# Mutations in an antibody Fv against cofilin

The starting design was an antibody Fv modelled against a helix of the actin-binding protein cofilin and the loops beside it. Its heavy chain made most of the contacts.

Cofilin: MSSGVGVNVECLQAFEELKLRKKYKYIIFKMSDNLKEVVVEKTAETSTYPEFLENLPADEPRYAVYDFDYEKPGDGQRNKITFYSWTPDTSKIRQKMVYASSKDAIRRQLVGIAVEMQGTDLSEVDYDSVLEKASRFSTA

Starting design: VH: QVQLVQSGAEVKKPGASVKVSCKASGYTFTIYAIHWVRQAPGQGLEWMGYILVNTGEAKYNEKFKGKATMTSDTSASTAYMELSSLRSDDTAVYYCARADEYSDYMAYWGQGTTVTVSS VL: DIVMTQSPSTLSASVGDRVTITCKASQSVSNYLAWYQQKPGKAPKLLISDATTLQSGVPSRFSGSGSGTEFTLTISSLQPDDFATYFCQQADRTPYTFGQGTKLEIK

Computed backbone of the complex, before any changes:
Amino acid sequence: MSSGVGVNVECLQAFEELKLRKKYKYIIFKMSDNLKEVVVEKTAETSTYPEFLENLPADEPRYAVYDFDYEKPGDGQRNKITFYSWTPDTSKIRQKMVYASSKDAIRRQLVGIAVEMQGTDLSEVDYDSVLEKASRFSTA
Amino acid sequence: QVQLVQSGAEVKKPGASVKVSCKASGYTFTIYAIHWVRQAPGQGLEWMGYILVNTGEAKYNEKFKGKATMTSDTSASTAYMELSSLRSDDTAVYYCARADEYSDYMAYWGQGTTVTVSS
Amino acid sequence: DIVMTQSPSTLSASVGDRVTITCKASQSVSNYLAWYQQKPGKAPKLLISDATTLQSGVPSRFSGSGSGTEFTLTISSLQPDDFATYFCQQADRTPYTFGQGTKLEIK
């Protein structure tokens, strides 16, 4: 379902730098103040996973992508691009609704996402949760 | 123009259920939550919770968990609230409401549905 | 839960009077506060958002002030249409909560 929200061209540009050029370790997206488009809030060229999680606000929604490295038992190092829909329970309800209805607009443009995470608190998006989901679909 | 039209008044016996409908028009139904607010006779307003009508996710004021169930039908642009195991203190006017474009303040209200529970 | 306490509960006033209604939050709600007007048998009407912002179509004699824990609705010169019940509501965190209401009566 479409909210009519646009996606700022910088969102796809940043994502392609992450995906194709490995320039970014993660990207955080947010709604513009007028709620009319998704914009890039932050990029980071390097990060640990705990450092990335520190950038998810405790009481505001975000979208994010993280270039997730992990080890598959018996198969060595693997990498999957992970998408996050971050909607803390303490968020304003209008913002929860805007992010829920706009997810398809941004997600549709991010070709190459292998893992999709929904989080209302940090335990739902911690390293082990992403690892479990990334490992379950390793048959590709 | 945004409009929320609710189903008509209901008279019920204790122990029964009631399902109140809230039909929305004049906006894109799937991009706004629907809130429910109760007002007992001669009393103030109580926020009951909301439903994200695009996902079906509902969150309840703890006071109404187990009493209220909120659902939606996006093809009909309609939200519903069902009250179960009715008691006399469930007698109230029940409103659906939609927030303003940028906030959680209730800018648009249904006309209210009076539910009366009496033996 | 954040408790919103209005005072007074009932207010008698005459046309032309200046009246104030106070709303106190049990914890800071920043500026996330609204004021509503309700007439008998009708749904509430949003008057003021974000503590101070007048909604479209609301007469300029209505104003809101305050932040944090204490908020005031002021009607600078009462008109006959203003006799109603007024509610404040915080929207800082769920559950959203309303004050108990202030009934403004003609006297």
């Amino acid at each position: 379902m479409s909210s009519g929200v646009g996606v700022n061209v910088e969102c796809l540009q940043a994502f392609e730098e992450l995906k194709l050029r490995k320039k970014y370790k993660y990207i955080i997206f947010k709604m513009s103040d007028n709620l009319k488009e998704v914009v890039v809030e932050k990029t980071a060229e390097t990060s640990t996973y705990p450092e990335f999680l520190e950038n998810l606000p405790a009481d505001e929604p975000r979208y994010a992508v993280y270039d997730f490295d992990y080890e598959k038992p018996g198969d060595g190092q693997r990498n999957k691009i992970t998408f996050y829909s971050w909607t803390p329970d303490t968020s304003k309800i209008r913002q929860k609704m805007v992010y829920a209805s706009s997810k398809d607009a941004i997600r549709r443009q991010l070709v190459g996402i292998a893992v999709e995470m929904q989080g209302t608190d940090l335990s739902e998006v911690d390293y082990d949760s992403v690892l479990e989901k990334a490992s379950r679909f390793s048959t590709a | 123009q945004v409009q929320l039209v609710q189903s008509g008044a209901e008279v019920k016996k204790p122990g029964a259920s009631v399902k109140v409908s809230c039909k929305a028009s004049g906006y894109t139904f799937t991009i706004y939550a629907i809130h429910w607010v109760r007002q007992a006779p001669g009393q103030g307003l109580e926020w009951m919770g909301y439903i994200l009508v695009n996902t079906g996710e509902a969150k309840y004021n703890e006071k109404f968990k187990g009493k209220a169930t909120m659902t939606s039908d996006t093809s009909a642009s309609t939200a519903y609230m069902e009250l179960s195991s009715l008691r006399s203190d469930d007698t109230a006017v029940y409103y659906c409401a939609r927030a303003d474009e940028y906030s959680d303040y209730m800018a648009y209200w249904g006309q209210g549905t009076t539910v009366t529970v009496s033996s | 839960d954040i408790v919103m306490t209005q005072s007074p509960s009932t207010l008698s006033a005459s046309v032309g009077d200046r009246v104030t209604i106070t709303c106190k939050a049990s914890q800071s709600v920043s500026n996330y506060l609204a004021w509503y007007q309700q007439k008998p048998g009708k749904a509430p009407k949003l008057l003021i958002s974000d503590a101070t912002t007048l909604q479209s179509g609301v007469p300029s004699r209505f104003s809101g002030s305050g932040s944090g824990t204490e908020f005031t609705l002021t009607i600078s010169s009462l008109q006959p249409d203003d006799f109603a019940t007024y509610f404040c509501q915080q929207a800082d965190r769920t559950p959203y909560t309303f004050g108990q209401g202030t009934k403004l009566e003609i006297k």

All structures and effects on binding described here are a prediction model's plausible estimates, and none was measured. Binder residues carry H: or L: for the heavy or light chain, and cofilin residues have no prefix. Numbering is sequential along each chain.

At the centre, H:D104 hydrogen-bonded to the backbone of I93 and R94, while H:H35, H:W47, H:Y50, L:T94 and L:Y96 surrounded I93. H:A33, H:L52 and H:N54 covered M97, and H:Y50 hydrogen-bonded to K96. L:D92 formed a salt bridge with K92, and H:Y102 reached the loop residues N34 and L35.

## H:T30->L / H:Y32->W

In CDR-H1, H:T30 lay against M1 and H:Y32 against R94. Enlarging both gave a variant that ranked far lower than the start. It could not be placed reliably on cofilin. The tryptophan may have crowded R94, but either mutation could have been responsible.

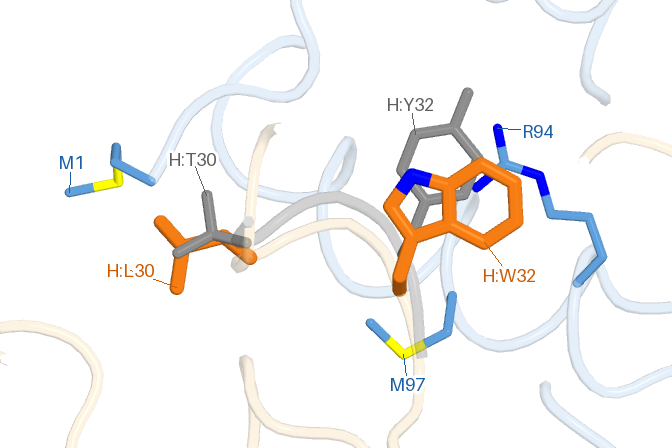
H:T30->L / H:Y32->W near M1, R94 and M97, with old side chains in gray, new ones in orange and cofilin residues in blue. In every panel, a dashed line is a polar contact in that particular model; the text follows the consensus of the predictions, so the two can differ.

## H:H35->M / H:L52->I / H:V53->K

H:H35 contacted I93, while in CDR-H2, H:L52 rested on M97 and H:V53 grazed it. This variant also ranked far below the start. Its position on cofilin was uncertain. Reshaping the surface that met two hydrophobic residues, with a new charge alongside, may have spoiled the fit.

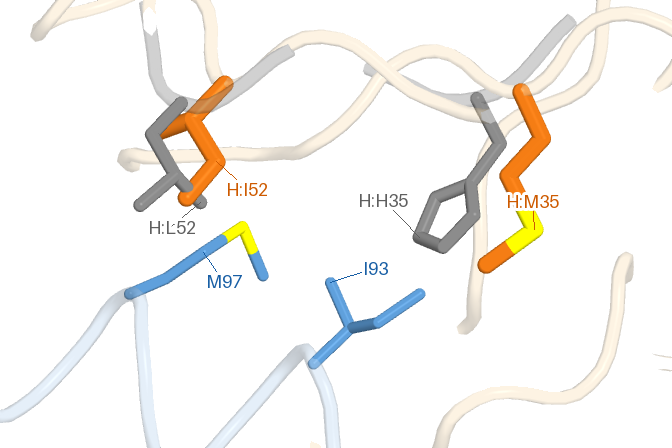
H:L52->I and H:H35->M beside cofilin's I93 and M97.

## H:N54->L / H:Y102->L

Leucine replaced both H:N54, which met M97 from CDR-H2, and H:Y102, which met N34 and L35 from CDR-H3. The variant ranked far higher and became the best design so far. H:L54 reached S101 as well as M97, and H:L102 kept both loop contacts, although H:W47 and L:T94 drew away from I93. Leucine plausibly suited the nonpolar M97 and L35, but the two contributions could not be separated.

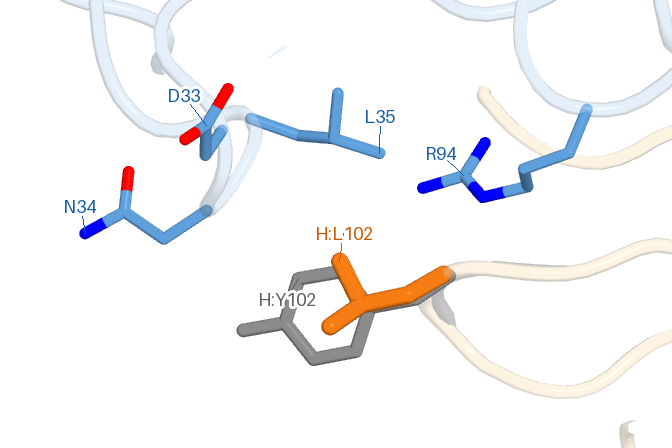
H:Y102->L beside cofilin's D33, N34, L35 and R94.

## L:A91->D

L:A91 in CDR-L3 made a backbone hydrogen bond to K92. With aspartate there, the variant ranked far lower than the best design so far. No dependable complex emerged. An acid near a lysine can look attractive, but a backbone bond does not mean the side chain faces that lysine, and the charge may have been buried without a partner.

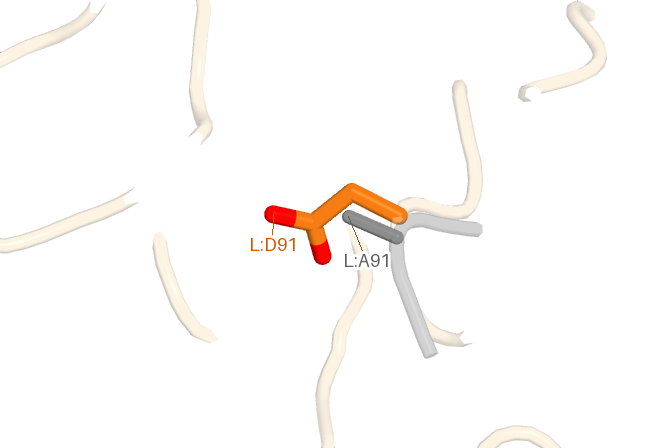
L:A91->D, with no cofilin residue close enough to be drawn.

## H:I31->E

H:I31 in CDR-H1 touched S3 and S101 and made a backbone hydrogen bond to R94. Glutamate ranked higher and was carried forward. It kept the bond but gave up both serine contacts, so the contacts did not explain the gain. A charged side chain may simply have suited these polar surroundings better.

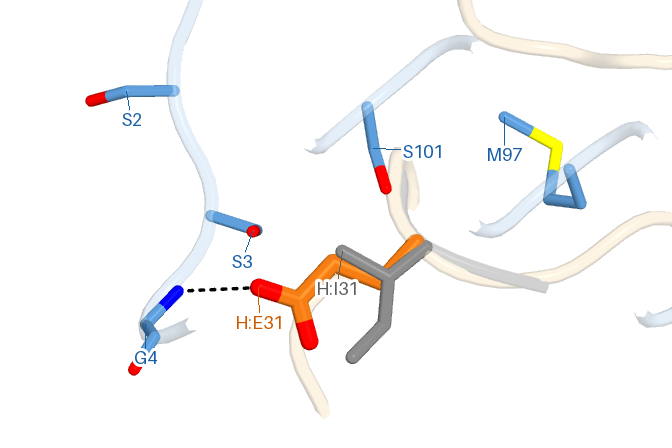
H:I31->E among cofilin's S2, S3, G4, M97 and S101.

## H:S103->G

H:S103 in CDR-H3 only brushed R94. Removing its side chain left the variant ranked far lower, without a trustworthy placement. Glycine frees the backbone, so it may have loosened the loop that positioned H:L102 and H:D104.

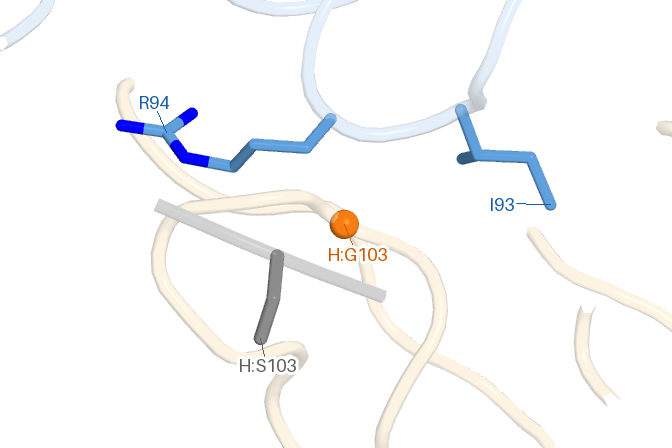
H:S103->G near cofilin's I93 and R94, with the variant laid onto the earlier design's pose.

## H:E31->I / H:L54->N / L:Y96->L

Two reversions accompanied a CDR-L3 mutation. H:E31 had its backbone bond to R94, H:L54 lay across M97, A100 and S101, and L:Y96 flanked I93. The combination ranked far lower. H:I31 regained S3, H:N54 fell short of A100, and L:L96 still met I93. Elsewhere, L:T94 returned to I93 and H:D104 lost its packing against R94. Undoing the glutamate probably cost something, and the other two mutations may have added to the loss.

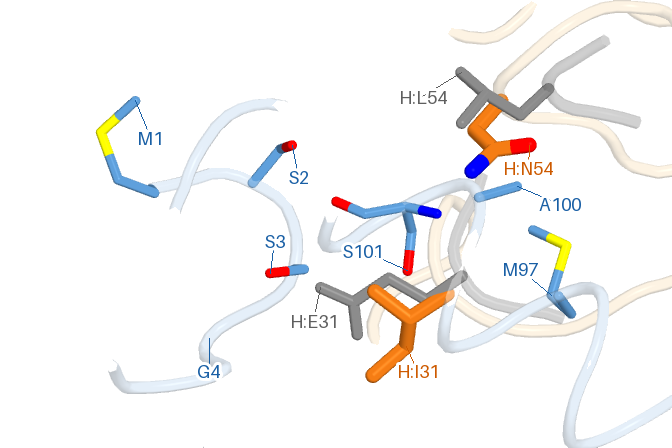
H:E31->I / H:L54->N near cofilin's S3, M97, A100 and S101.

## H:Y32->F / H:A99->S / L:A91->V

H:Y32 leaned on R94, H:A99 in CDR-H3 had no consistent target contact, and L:A91 made its backbone bond to K92. This variant ranked higher, and all three mutations joined the best design so far. H:F32 stayed against R94, suggesting that the ring was enough without its hydroxyl. H:S99 just reached R94, L:V91 only skimmed K92, and L:T94 gained contact with I93. Small packing adjustments may have helped, though no single mutation could be credited.

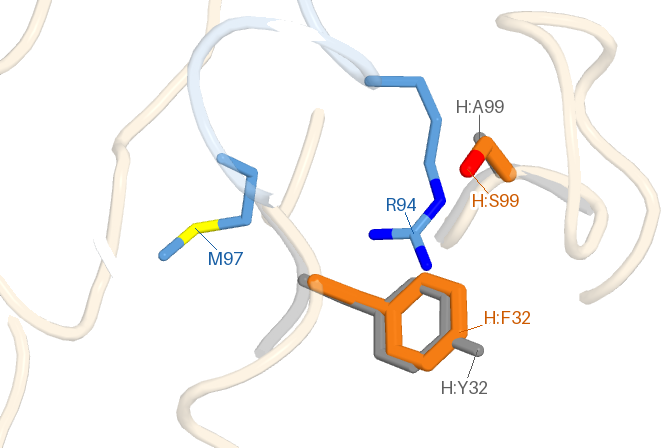
H:Y32->F / H:A99->S beside cofilin's R94 and M97.

## H:S99->D / H:D100->S

These CDR-H3 neighbours, each in slight contact with R94, exchanged side chains. The swap ranked lower. H:D99 grazed I93 and R94, and H:S100 gained a backbone hydrogen bond to R94, but H:D104 no longer nestled against R94 and L:T94 left I93. Moving the charge may have shifted the loop at a cost the new bond did not repay.

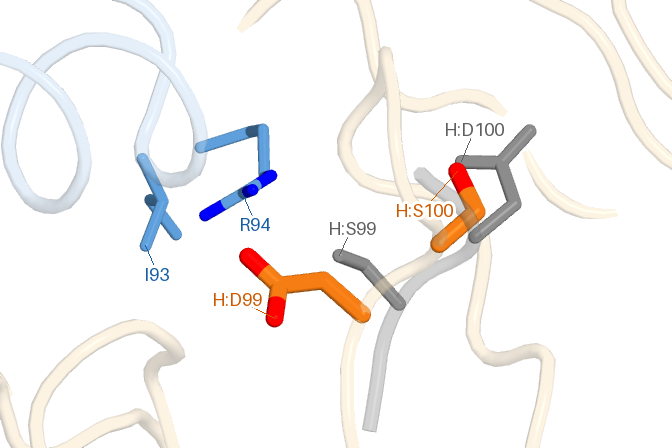
H:S99->D / H:D100->S next to cofilin's I93 and R94.

## H:E31->I / H:A107->D

H:E31 made the backbone bond to R94, whereas H:A107, near the end of CDR-H3, had no lasting contact with cofilin. The pair ranked far lower than the best design so far, and the model could not settle on a complex. Earlier designs had docked with H:I31, which suggests that the new aspartate contributed, perhaps by disturbing the base of the loop.

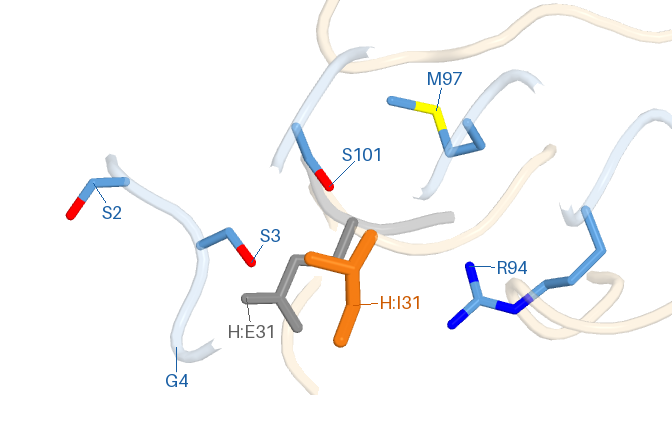
H:E31->I near cofilin's S3, R94, M97 and S101, with the variant superimposed on the earlier design's pose.

## H:E57->D / H:L102->S

H:E57 in CDR-H2 lightly touched K96, and H:L102 covered N34 and L35. With both shortened, the variant ranked lower. H:D57 had no regular partner on cofilin, and H:S102 made only glancing contact with L35 and R94. Reduced packing against the cofilin loop was a likely cause, though withdrawal from K96 may also have mattered.

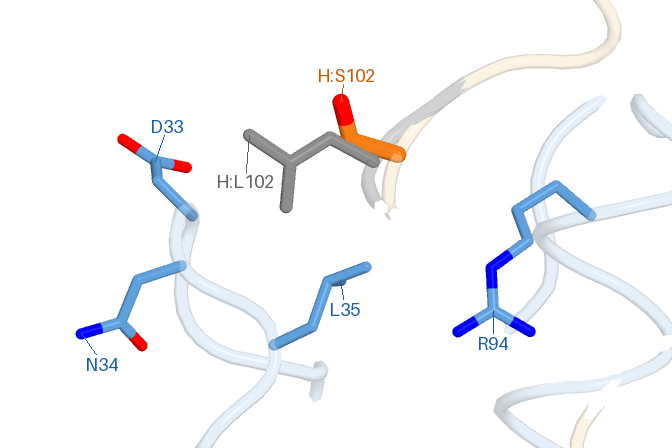
H:L102->S beside cofilin's D33, N34, L35 and R94.

## H:E101->W

H:E101 in CDR-H3 made a backbone hydrogen bond to R94. Tryptophan in its place ranked far lower. The resulting complex was too uncertain to interpret. The large ring may not have fitted, or the acid may have been useful near the basic R94 and K36.

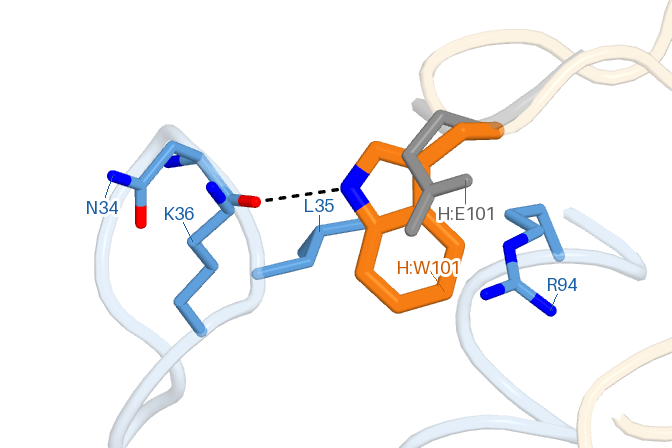
H:E101->W among cofilin's N34, L35, K36 and R94.

## H:T28->Y / H:A33->V

In CDR-H1 of the best design so far, H:T28 made no persistent target contact and H:A33 only just met I93 and M97. The bulkier pair ranked far lower. H:Y28 still found no steady partner, while H:V33 pressed against I93 and M97, and the hydrogen bond from H:Y50 to K96 disappeared. Valine may have nudged the helix out of its seat, although it was not tried alone.

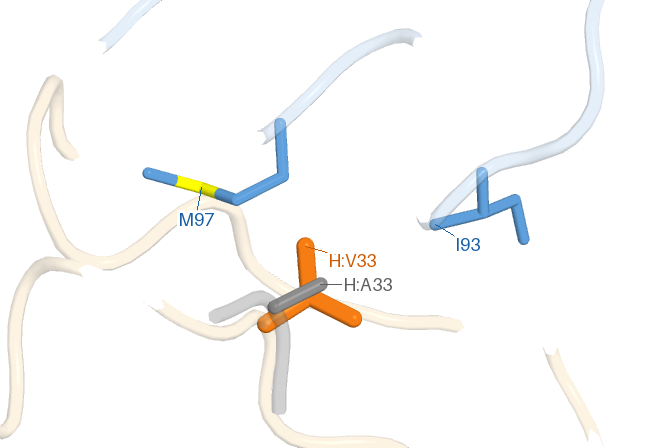
H:A33->V next to cofilin's I93 and M97.

## H:L54->G / H:S99->N / H:L102->S

H:L54 sat against M97 and S101, H:S99 brushed R94, and H:L102 lay on N34 and L35. This variant ranked far lower, with no convincing arrangement on cofilin. Removing both leucines presumably stripped nonpolar contact from two parts of the site at once. The asparagine's role remained unknown.

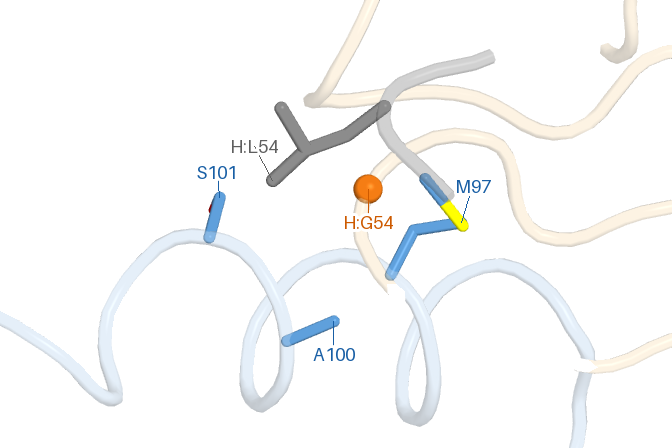
H:L54->G beside cofilin's M97, A100 and S101.

## H:L102->D

Here H:L102, the partner of N34 and L35, was changed alone. Aspartate ranked lower than leucine. It only grazed L35 and R94, and elsewhere H:E57 came close to the similarly charged D89. As with serine, a short polar side chain seemed unable to replace the packing against L35.

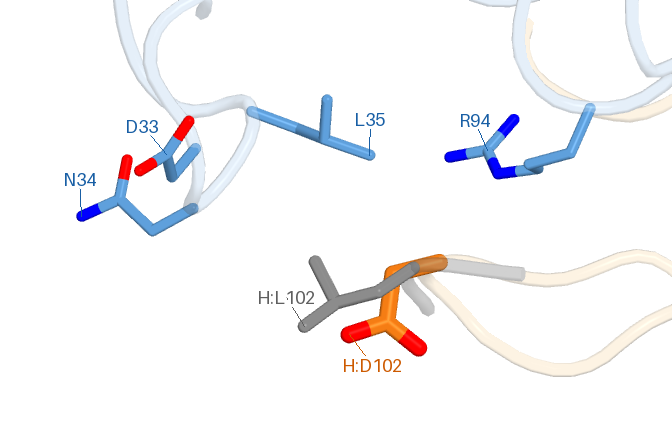
H:L102->D near cofilin's D33, N34, L35 and R94.

## H:D104->E / L:Y32->N

H:D104 lay against I93 and R94 and hydrogen-bonded to their backbone, while L:Y32 in CDR-L1 rested on K92. Together, the mutations ranked lower. H:E104 kept the bonds and also touched K92, and L:V91 gained a backbone bond to that lysine. However, L:N32 hardly reached K92, the L:D92 salt bridge broke, and L:T94 left I93. Either the missing ring or the longer acid could have unsettled the light chain's contacts.

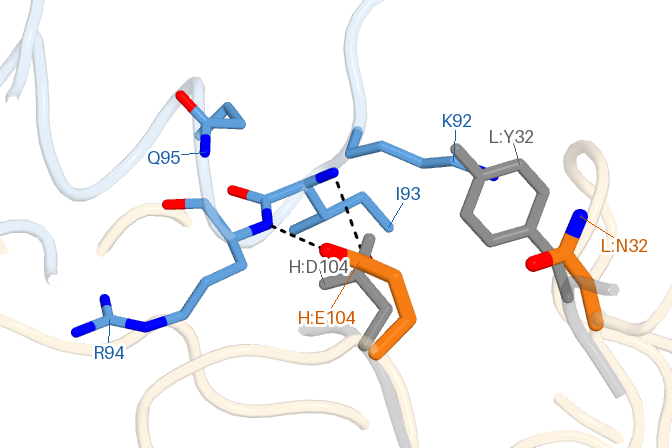
H:D104->E / L:Y32->N beside cofilin's K92, I93, R94 and Q95.

## The resulting design

The best design overall carried H:I31->E / H:Y32->F / H:N54->L / H:A99->S / H:Y102->L / L:A91->V. It ranked far higher than the start, and its interface was predicted with confidence.

Final design: VH: QVQLVQSGAEVKKPGASVKVSCKASGYTFTEFAIHWVRQAPGQGLEWMGYILVLTGEAKYNEKFKGKATMTSDTSASTAYMELSSLRSDDTAVYYCARSDELSDYMAYWGQGTTVTVSS VL: DIVMTQSPSTLSASVGDRVTITCKASQSVSNYLAWYQQKPGKAPKLLISDATTLQSGVPSRFSGSGSGTEFTLTISSLQPDDFATYFCQQVDRTPYTFGQGTKLEIK

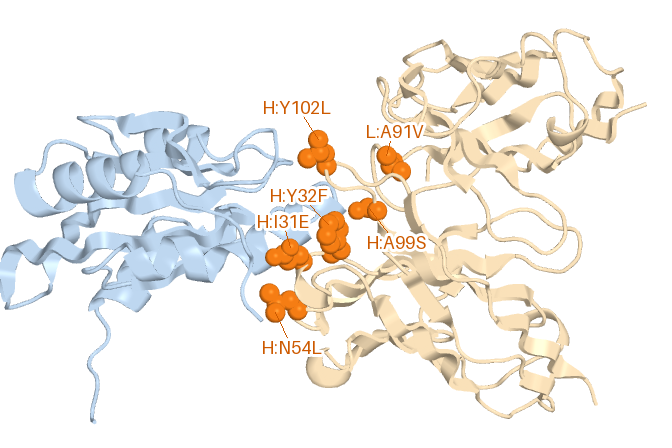
The whole final complex, with cofilin in pale blue, the binder in pale orange and side chains that differ from the start as orange spheres.

## What cofilin wants from a binder

The predictions favored a close-fitting, largely nonpolar surface around I93 and M97. H:H35, H:W47, H:Y50, L:T94 and L:Y96 enclosed I93, while H:L52 and H:L54 covered M97. Against N34 and L35, the hydrophobic H:L102 was preferred to short polar residues.

Polar contacts framed this patch. The acid H:D104 bonded to the backbone of I93 and R94, and H:Y50 bonded to K96. R94 met the aromatic H:F32 and backbone bonds from H:E31 and H:E101, where glutamate outranked the hydrophobic alternative tried at each position. K92 was paired with the ring of L:Y32 and the acid L:D92.

The predictions argued against aspartate in place of L:A91 or H:L102, glycine at H:S103 and tryptophan at H:E101, each tried alone. Combined mutations suggested, less firmly, avoiding bulk at H:A33 and new or relocated charges at the base of CDR-H3. Added contacts did not reliably improve predicted binding, and several variants that gained one while losing established contacts ranked lower.